User: The target is a helix-turn-helix domain-containing protein from Rhodobacterales.
Target sequence: MIADDYRSEQCSLMSLKPDSLLPPDVWQAMRKEAVGHRLALLRRAIGKTPSEMADSLGIERTYWSRFEKGRQGLSDSVAALLTVRYGVTLDFIMLGKWDKLPLDLAEKMRALPPE
Starting binder, the first working design: DIVRVERNSERSALYFIGYMVRLFGEEYGADEVTVELRRRGNVIRARLRAPDRRGRLREHVFDVVVVQ

Predicted complex (target, then binder):
Amino acid sequence: MIADDYRSEQCSLMSLKPDSLLPPDVWQAMRKEAVGHRLALLRRAIGKTPSEMADSLGIERTYWSRFEKGRQGLSDSVAALLTVRYGVTLDFIMLGKWDKLPLDLAEKMRALPPE
Amino acid sequence: DIVRVERNSERSALYFIGYMVRLFGEEYGADEVTVELRRRGNVIRARLRAPDRRGRLREHVFDVVVVQ
Repeated sequence: MIADDYRSEQCSLMSLKPDSLLPPDVWQAMRKEAVGHRLALLRRAIGKTPSEMADSLGIERTYWSRFEKGRQGLSDSVAALLTVRYGVTLDFIMLGKWDKLPLDLAEKMRALPPE
Repeated sequence: DIVRVERNSERSALYFIGYMVRLFGEEYGADEVTVELRRRGNVIRARLRAPDRRGRLREHVFDVVVVQ
């Protein structure tokens, strides 16, 4: 339980079945379709088309649309770029939690018209 | 360089690692994924390993930074 996290490394090694790892409600929030919907909200709040979004991230132009539609899972590298470049949180992208979003970004997303 | 994912609570960092385990397993058709987590301070390094469909060991490493 007690970790000395400023002076020592903690190491855990486990063998896991990928589809049994997360609680069901967490997994529902993190499924590709749910993440894709939140990525669409983010892009719209930023004010970019899918192609402009892909260009801004340096990825192939069709990949952003695939993320939004849930046809491709968001990679760690693209997730990292989004957080650094646009200030969005992983809590929002993955779990739909609005905590700690920059205020201006949250306001823009709340002001979006319904789809 | 190792990808560093920031702006995480501790709970969302662990959940994101679980998400990456699933993506990794799906990519290679693996029944099980070996996960090594090494934590130093507010950084967790996740090292994922699994055999691909041809039995070759595949590996992915990334960092998650926990921000309070």
The structures and the binding effects discussed here are all computed: plausible, but predictions only.
What does the variant E6R+Y19E+D31E+F62L do?

Reply: Y19, on the binder's helix 1, lies against target M30, L74 and M94, and its side chain hydrogen-bonds to the backbone of L74. F62 rests on target D76, while E6 and D31 make only slight contacts. Predicted binding is greatly reduced, so the working design stays. The variant's own contacts can't be read reliably. One likely problem is Y19E, which puts a charge among nonpolar side chains, but four replacements share the result.

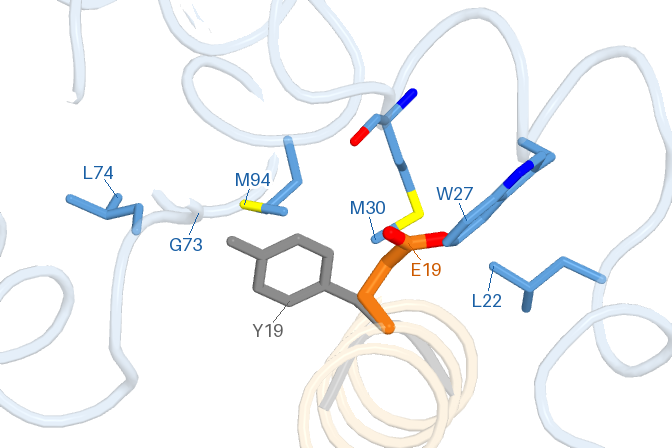
Y19E, old side chain gray and new one orange, with target M30, L74 and M94 among the blue residues; the variant is laid onto the earlier design's pose. Only one of the repeated predictions is pictured each time, with dashes for its possible hydrogen bonds; the text counts only contacts that most of the models share.

User: And V5Y+R11Q+M20V+H60R?

Reply: V5, on strand 1, touches target D76 and L90. On helix 1, M20 also meets D76, and R11 sits near K97, a like charge. H60, on strand 4, hydrogen-bonds to D76. This variant scores below the working design, which is kept. Its modelled interface is too uncertain to interpret. Charge alone doesn't explain the drop: R11Q removes a repulsion, and H60R would face an acidic residue.

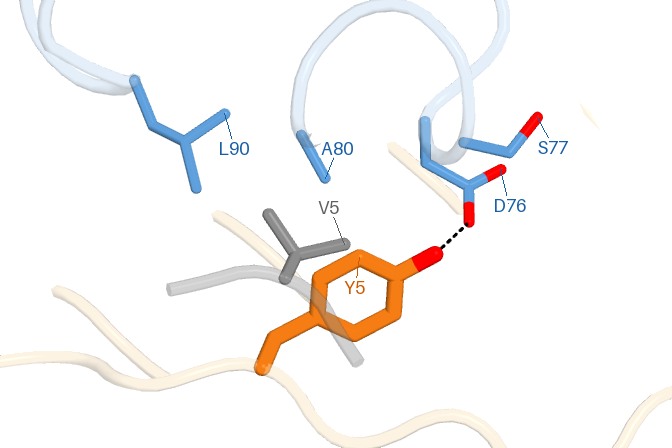
V5Y, with target D76, S77, A80 and L90 drawn.

User: What about a single replacement on strand 2, T34I?

Reply: T34 packs against target L13. Predicted binding is essentially unchanged, and T34 is retained. I34 lightly touches L13, M14 and S15, so a bulkier, greasier side chain reaches more residues without gripping any of them firmly. That may be why nothing is gained.

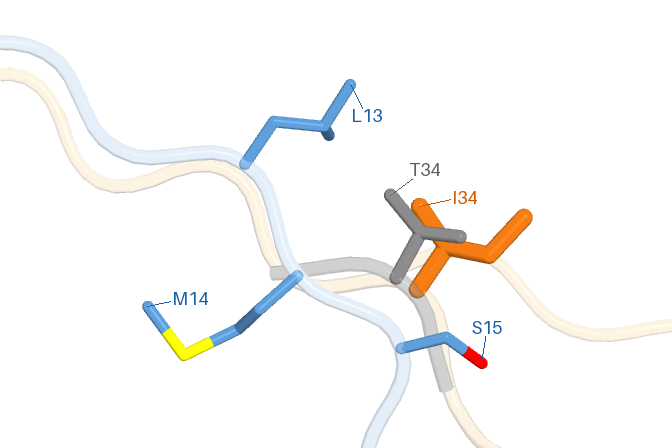
T34I, with target L13, M14 and S15 drawn.

User: Next is R7H+S12Y+F16A+Q68E. How does it fare?

Reply: R7, on strand 1, packs on target G87. S12 hydrogen-bonds to D91, and F16, also on helix 1, covers D76, A79, L90 and M94. Q68 only grazes K100. The variant is predicted to diminish binding severely, and none of it is carried forward. No trustworthy new contacts emerge. F16A swaps a large aromatic ring for a methyl group, which probably leaves much of that surface uncovered, though the other three replacements may contribute.

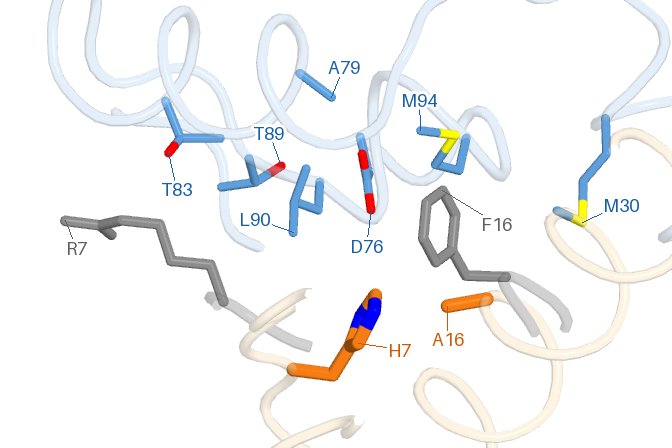
R7H and F16A, with target D76, A79, T83, L90 and M94 among the residues drawn.

User: Does R7Y+M20H behave differently?

Reply: Here R7 again starts on target G87, and M20 on D76. The modelled interaction gets far weaker, and the working design stands. The new arrangement is not predicted with confidence, so the contacts don't say which replacement matters more.

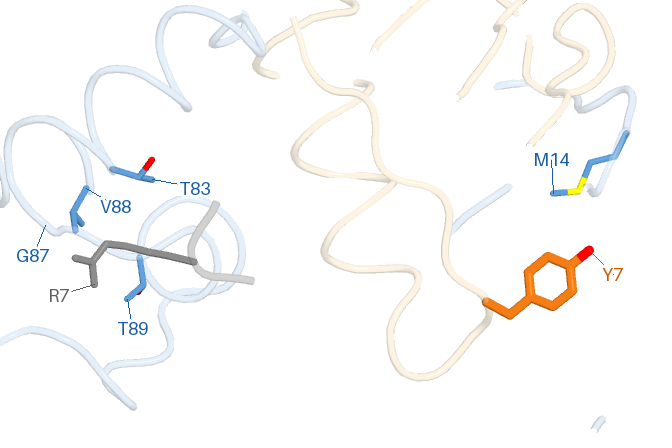
R7Y laid onto the earlier design's pose, with target T83, G87 and T89 among the residues drawn.

User: How about F16Y+V33I?

Reply: F16 covers target D76, A79, L90 and M94. V33, on strand 2, pairs backbone to backbone with target L16. Affinity is expected to fall sharply, so both original residues remain. The variant's pose is unreliable. Tyrosine keeps the ring but adds a polar hydroxyl, perhaps a poor fit beside A79, L90 and M94; V33I could also play a part.

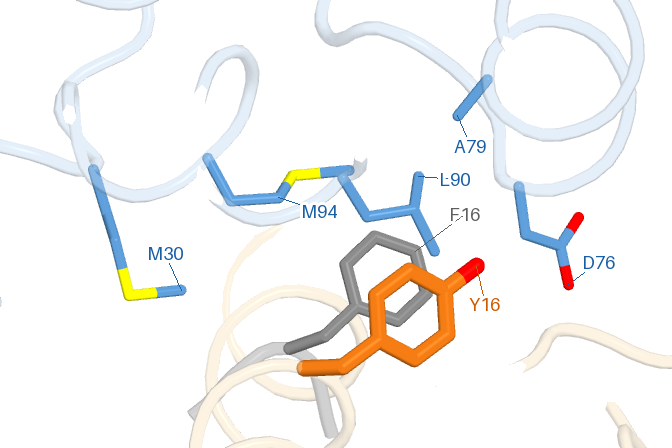
F16Y, with target M30, D76, A79, L90 and M94 drawn.

User: And R22N alone, on helix 1?

Reply: R22 packs on target P18 and W27. Replacing it leaves predicted binding about where it was, and R22 stays in the working design. N22 still touches both P18 and W27, which may be why the shorter, uncharged side chain costs so little.

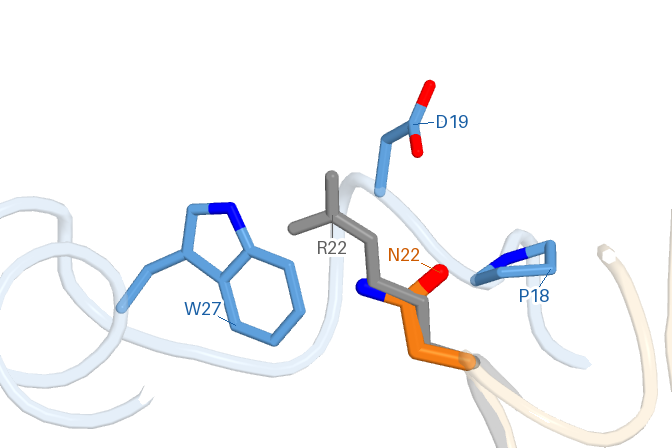
R22N, with target P18, D19 and W27 drawn.

User: What happens with S9P+E26W?

Reply: S9, in a loop, brushes target D91. E26, on helix 1, forms a salt bridge with K32. This variant scores far below the working design, which is left as it was. Its contacts are not modelled confidently. E26W removes the negative charge that pairs with K32, a plausible loss, but S9P can't be ruled out.

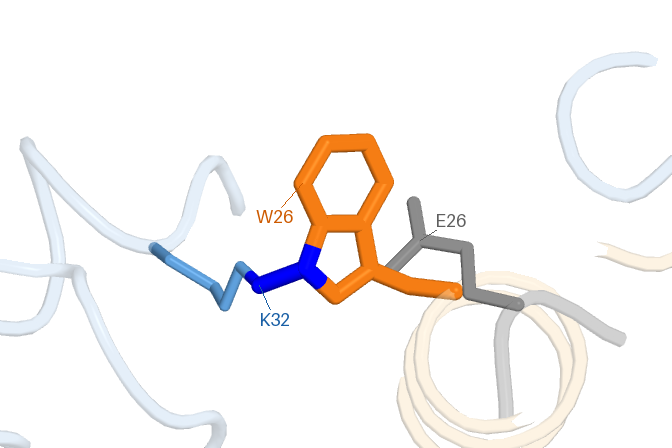
E26W, with target K32 drawn.

User: Then E26R+D31R, with two arginines?

Reply: E26 is the salt-bridge partner of target K32, and D31 lightly touches target L16, K17 and P18. Predicted binding is reduced, and both acidic residues are kept. Although no clear pose supports a detailed reading, both replacements place positive charge near a target lysine, so repulsion is a reasonable inference.

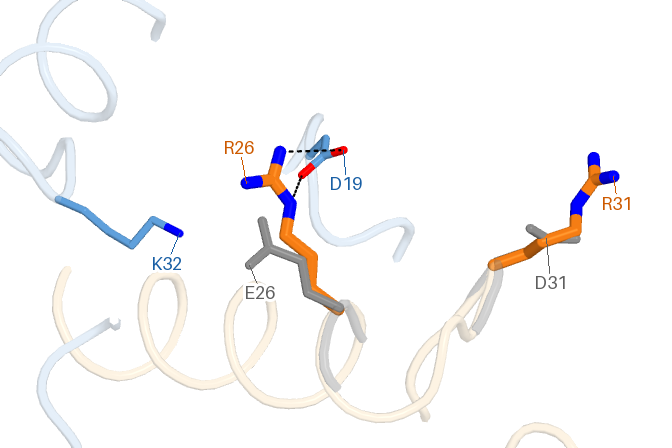
D31R and E26R, with target D19 and K32 drawn.

User: How does Y19T+V33W compare?

Reply: Y19 packs on target M30, L74 and M94 and hydrogen-bonds to the backbone of L74; V33 pairs with the backbone of L16. The variant is expected to reduce affinity strongly, and the working design is unchanged. The replacement contacts remain unclear. Threonine is much smaller than tyrosine and has no ring to cover those nonpolar residues, though V33W may also do harm.

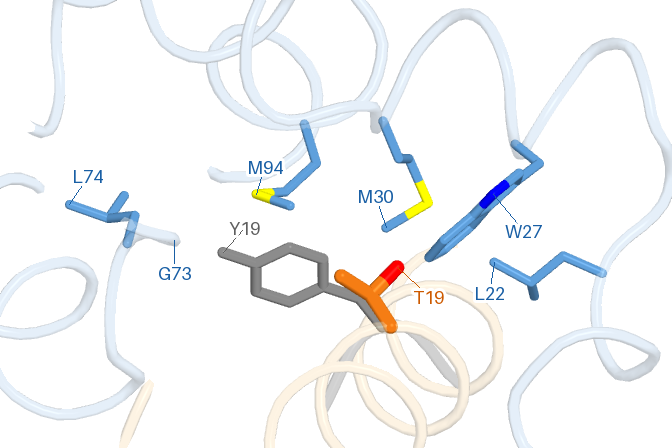
Y19T laid onto the earlier design's pose, with target M30, L74 and M94 among the residues drawn.

User: What does G25A do, on its own?

Reply: G25, on helix 1, has only slight contact with target P18. Predicted binding is improved, and A25 joins the working design. A25 now packs on P18: the added methyl group probably gives a small nonpolar contact that glycine can't. As the only replacement, it accounts for the gain.

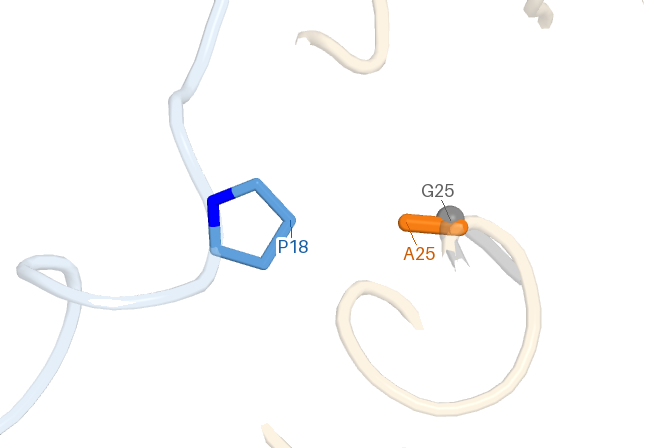
G25A, with target P18 drawn.

User: With A25 in place, what about R4E+E36F?

Reply: R4, on strand 1, just reaches target A80, and E36, on strand 2, lightly touches S12 and L13. The variant scores below the working design, so neither replacement is kept. E4 still only skims A80, while F36 packs on L13. Elsewhere, V5 loses contact with D76, S9 loses a hydrogen bond to D91, and S12 no longer packs on D91. One better local contact evidently doesn't offset the rest, and the two replacements can't be separated.

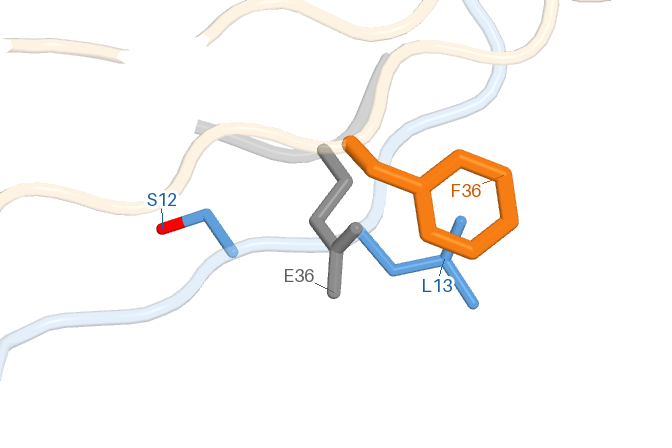
E36F, with target S12 and L13 drawn.

User: And E6Q+S9D+Y15W+D31S?

Reply: Y15, on helix 1, packs on target L22, V26, M30 and L95. S9 hydrogen-bonds to D91, E6 grazes T83, and D31 lies lightly by L16, K17 and P18. The modelled interaction gets much weaker, and the working design holds. The new contacts are too uncertain to trust. S9D would set a negative charge near acidic D91, one possible source of trouble among four replacements.

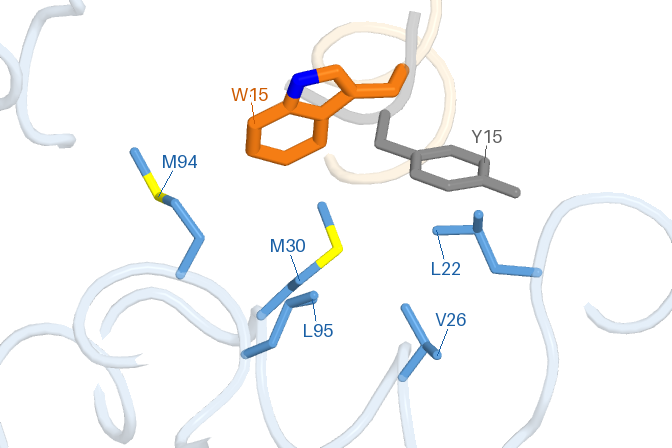
Y15W, with target L22, V26, M30, M94 and L95 drawn.

User: What is the effect of V3P+N8A?

Reply: Both sit in loops: V3 packs on target D76 and S77, N8 on L90. Predicted binding improves greatly, and P3 and A8 are carried forward together. Both keep their original contacts. Nearby, E6 gains a backbone hydrogen bond to T83, while R7 packs on T89 and pairs backbone to backbone with L90; V5 loses D76. Trading polar asparagine for nonpolar alanine beside L90 may help, but this variant can't divide the credit.

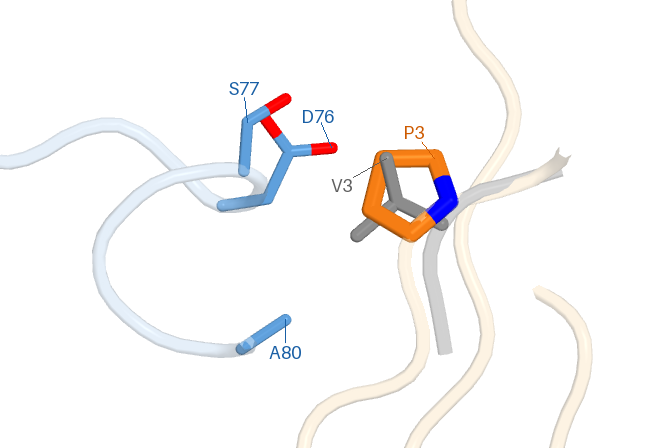
V3P, with target D76, S77 and A80 drawn.

User: Now F16L+L23I+V35M+V64Q?

Reply: F16 covers target D76, A79, L90 and M94; L23 packs on G73. V35 pairs with the backbone of M14 and packs on L16, and V64 skims L90. The variant is predicted to diminish binding severely, and it is not adopted. L16 keeps L90 and M94 but loses D76 and A79, as expected of a smaller side chain. I23 shifts to K32, M35 keeps its backbone pairing, and Q64 changes little. P3 and V5 also lose contacts, so the blame is shared.

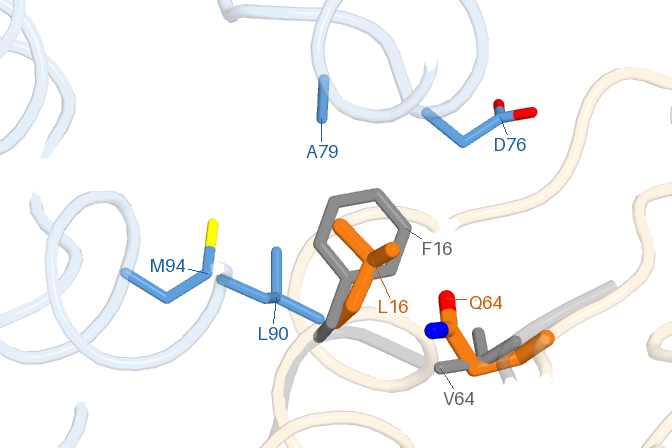
F16L and V64Q, with target D76, A79, L90 and M94 drawn.

User: What if only position 3 is reversed, P3V?

Reply: P3 packs on target D76 and S77. Predicted binding is about the same, and P3 stays. V3 makes the same two contacts. R38 and R40 lose contacts with target E9, at no clear predicted cost. Since A8 remains here, the earlier gain probably owes more to N8A than to V3P.

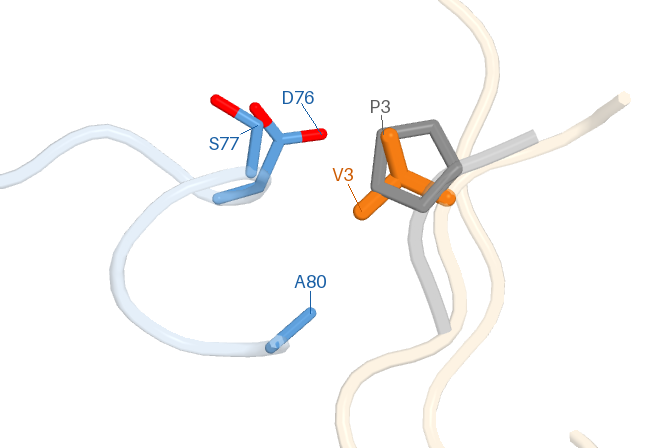
P3V, with target D76, S77 and A80 drawn.

User: And R7M+A8F+Y15D+G41Q?

Reply: R7 touches target G87 and T89 and pairs with the backbone of L90. A8 packs on L90, Y15 on L22, V26, M30 and L95, and G41 barely reaches S8. The variant scores above the working design, and all four replacements are adopted. M7 packs on L90 and D91. F8 reaches T89, D91 and K100, and its backbone hydrogen-bonds to D91. D15 keeps only V26 and M30, and Q41 still grazes S8. The larger nonpolar side chain at position 8 probably helps; the contacts don't show why aspartate at 15 would.

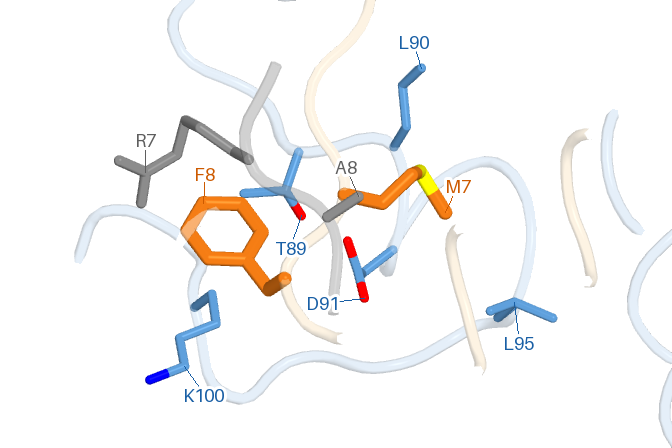
R7M and A8F, with target T89, L90, D91, L95 and K100 drawn; the old binder is laid onto the new pose.

User: Which design is the overall best?

Reply: It is this last one, which combines V3P, R7M, N8F, Y15D, G25A and G41Q relative to the start, and it scores far above the starting design.
Final binder sequence: DIPRVEMFSERSALDFIGYMVRLFAEEYGADEVTVELRRRQNVIRARLRAPDRRGRLREHVFDVVVVQ

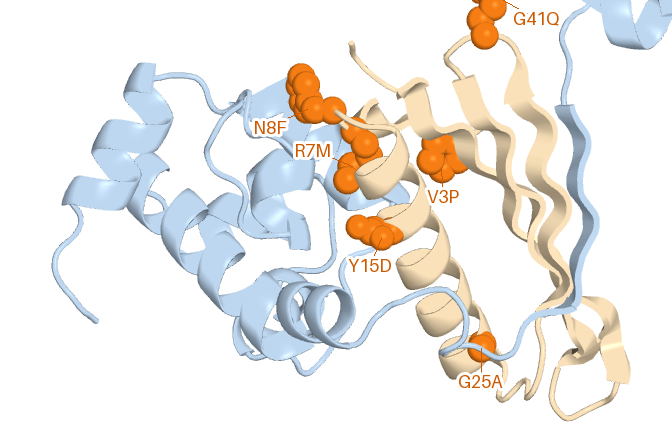
The whole final complex, target pale blue and binder pale orange, with side chains that differ from the start as orange spheres.

User: So what does this target want from a binder?

Reply: The predictions favor a helix 1 that keeps F16 over D76 and M94, and Y19 over M30, L74 and M94. Every variant that changes either residue scores far lower, though always with other replacements present. Position 26 seems to want a negative charge for K32; tryptophan and arginine both appear in losing variants. A25 is the clearest gain, a small nonpolar contact with P18, while position 22 tolerates arginine or asparagine.

At the strand 1 end, a nonpolar residue at position 8 looks favorable near L90 and T89. Methionine at 7 appears in the best design, whereas histidine and tyrosine appear in losing ones, but none was tested alone. Position 3 accepts proline or valine.

On strand 2, V33, V35, L37 and R39 pair with the target's backbone at L16, M14, S12 and Q10, so that edge is worth preserving. Position 34 accepts threonine or isoleucine. What to avoid, with due doubt, is shrinking or adding polarity at 16, losing the ring at 19, and placing positive charge near K32.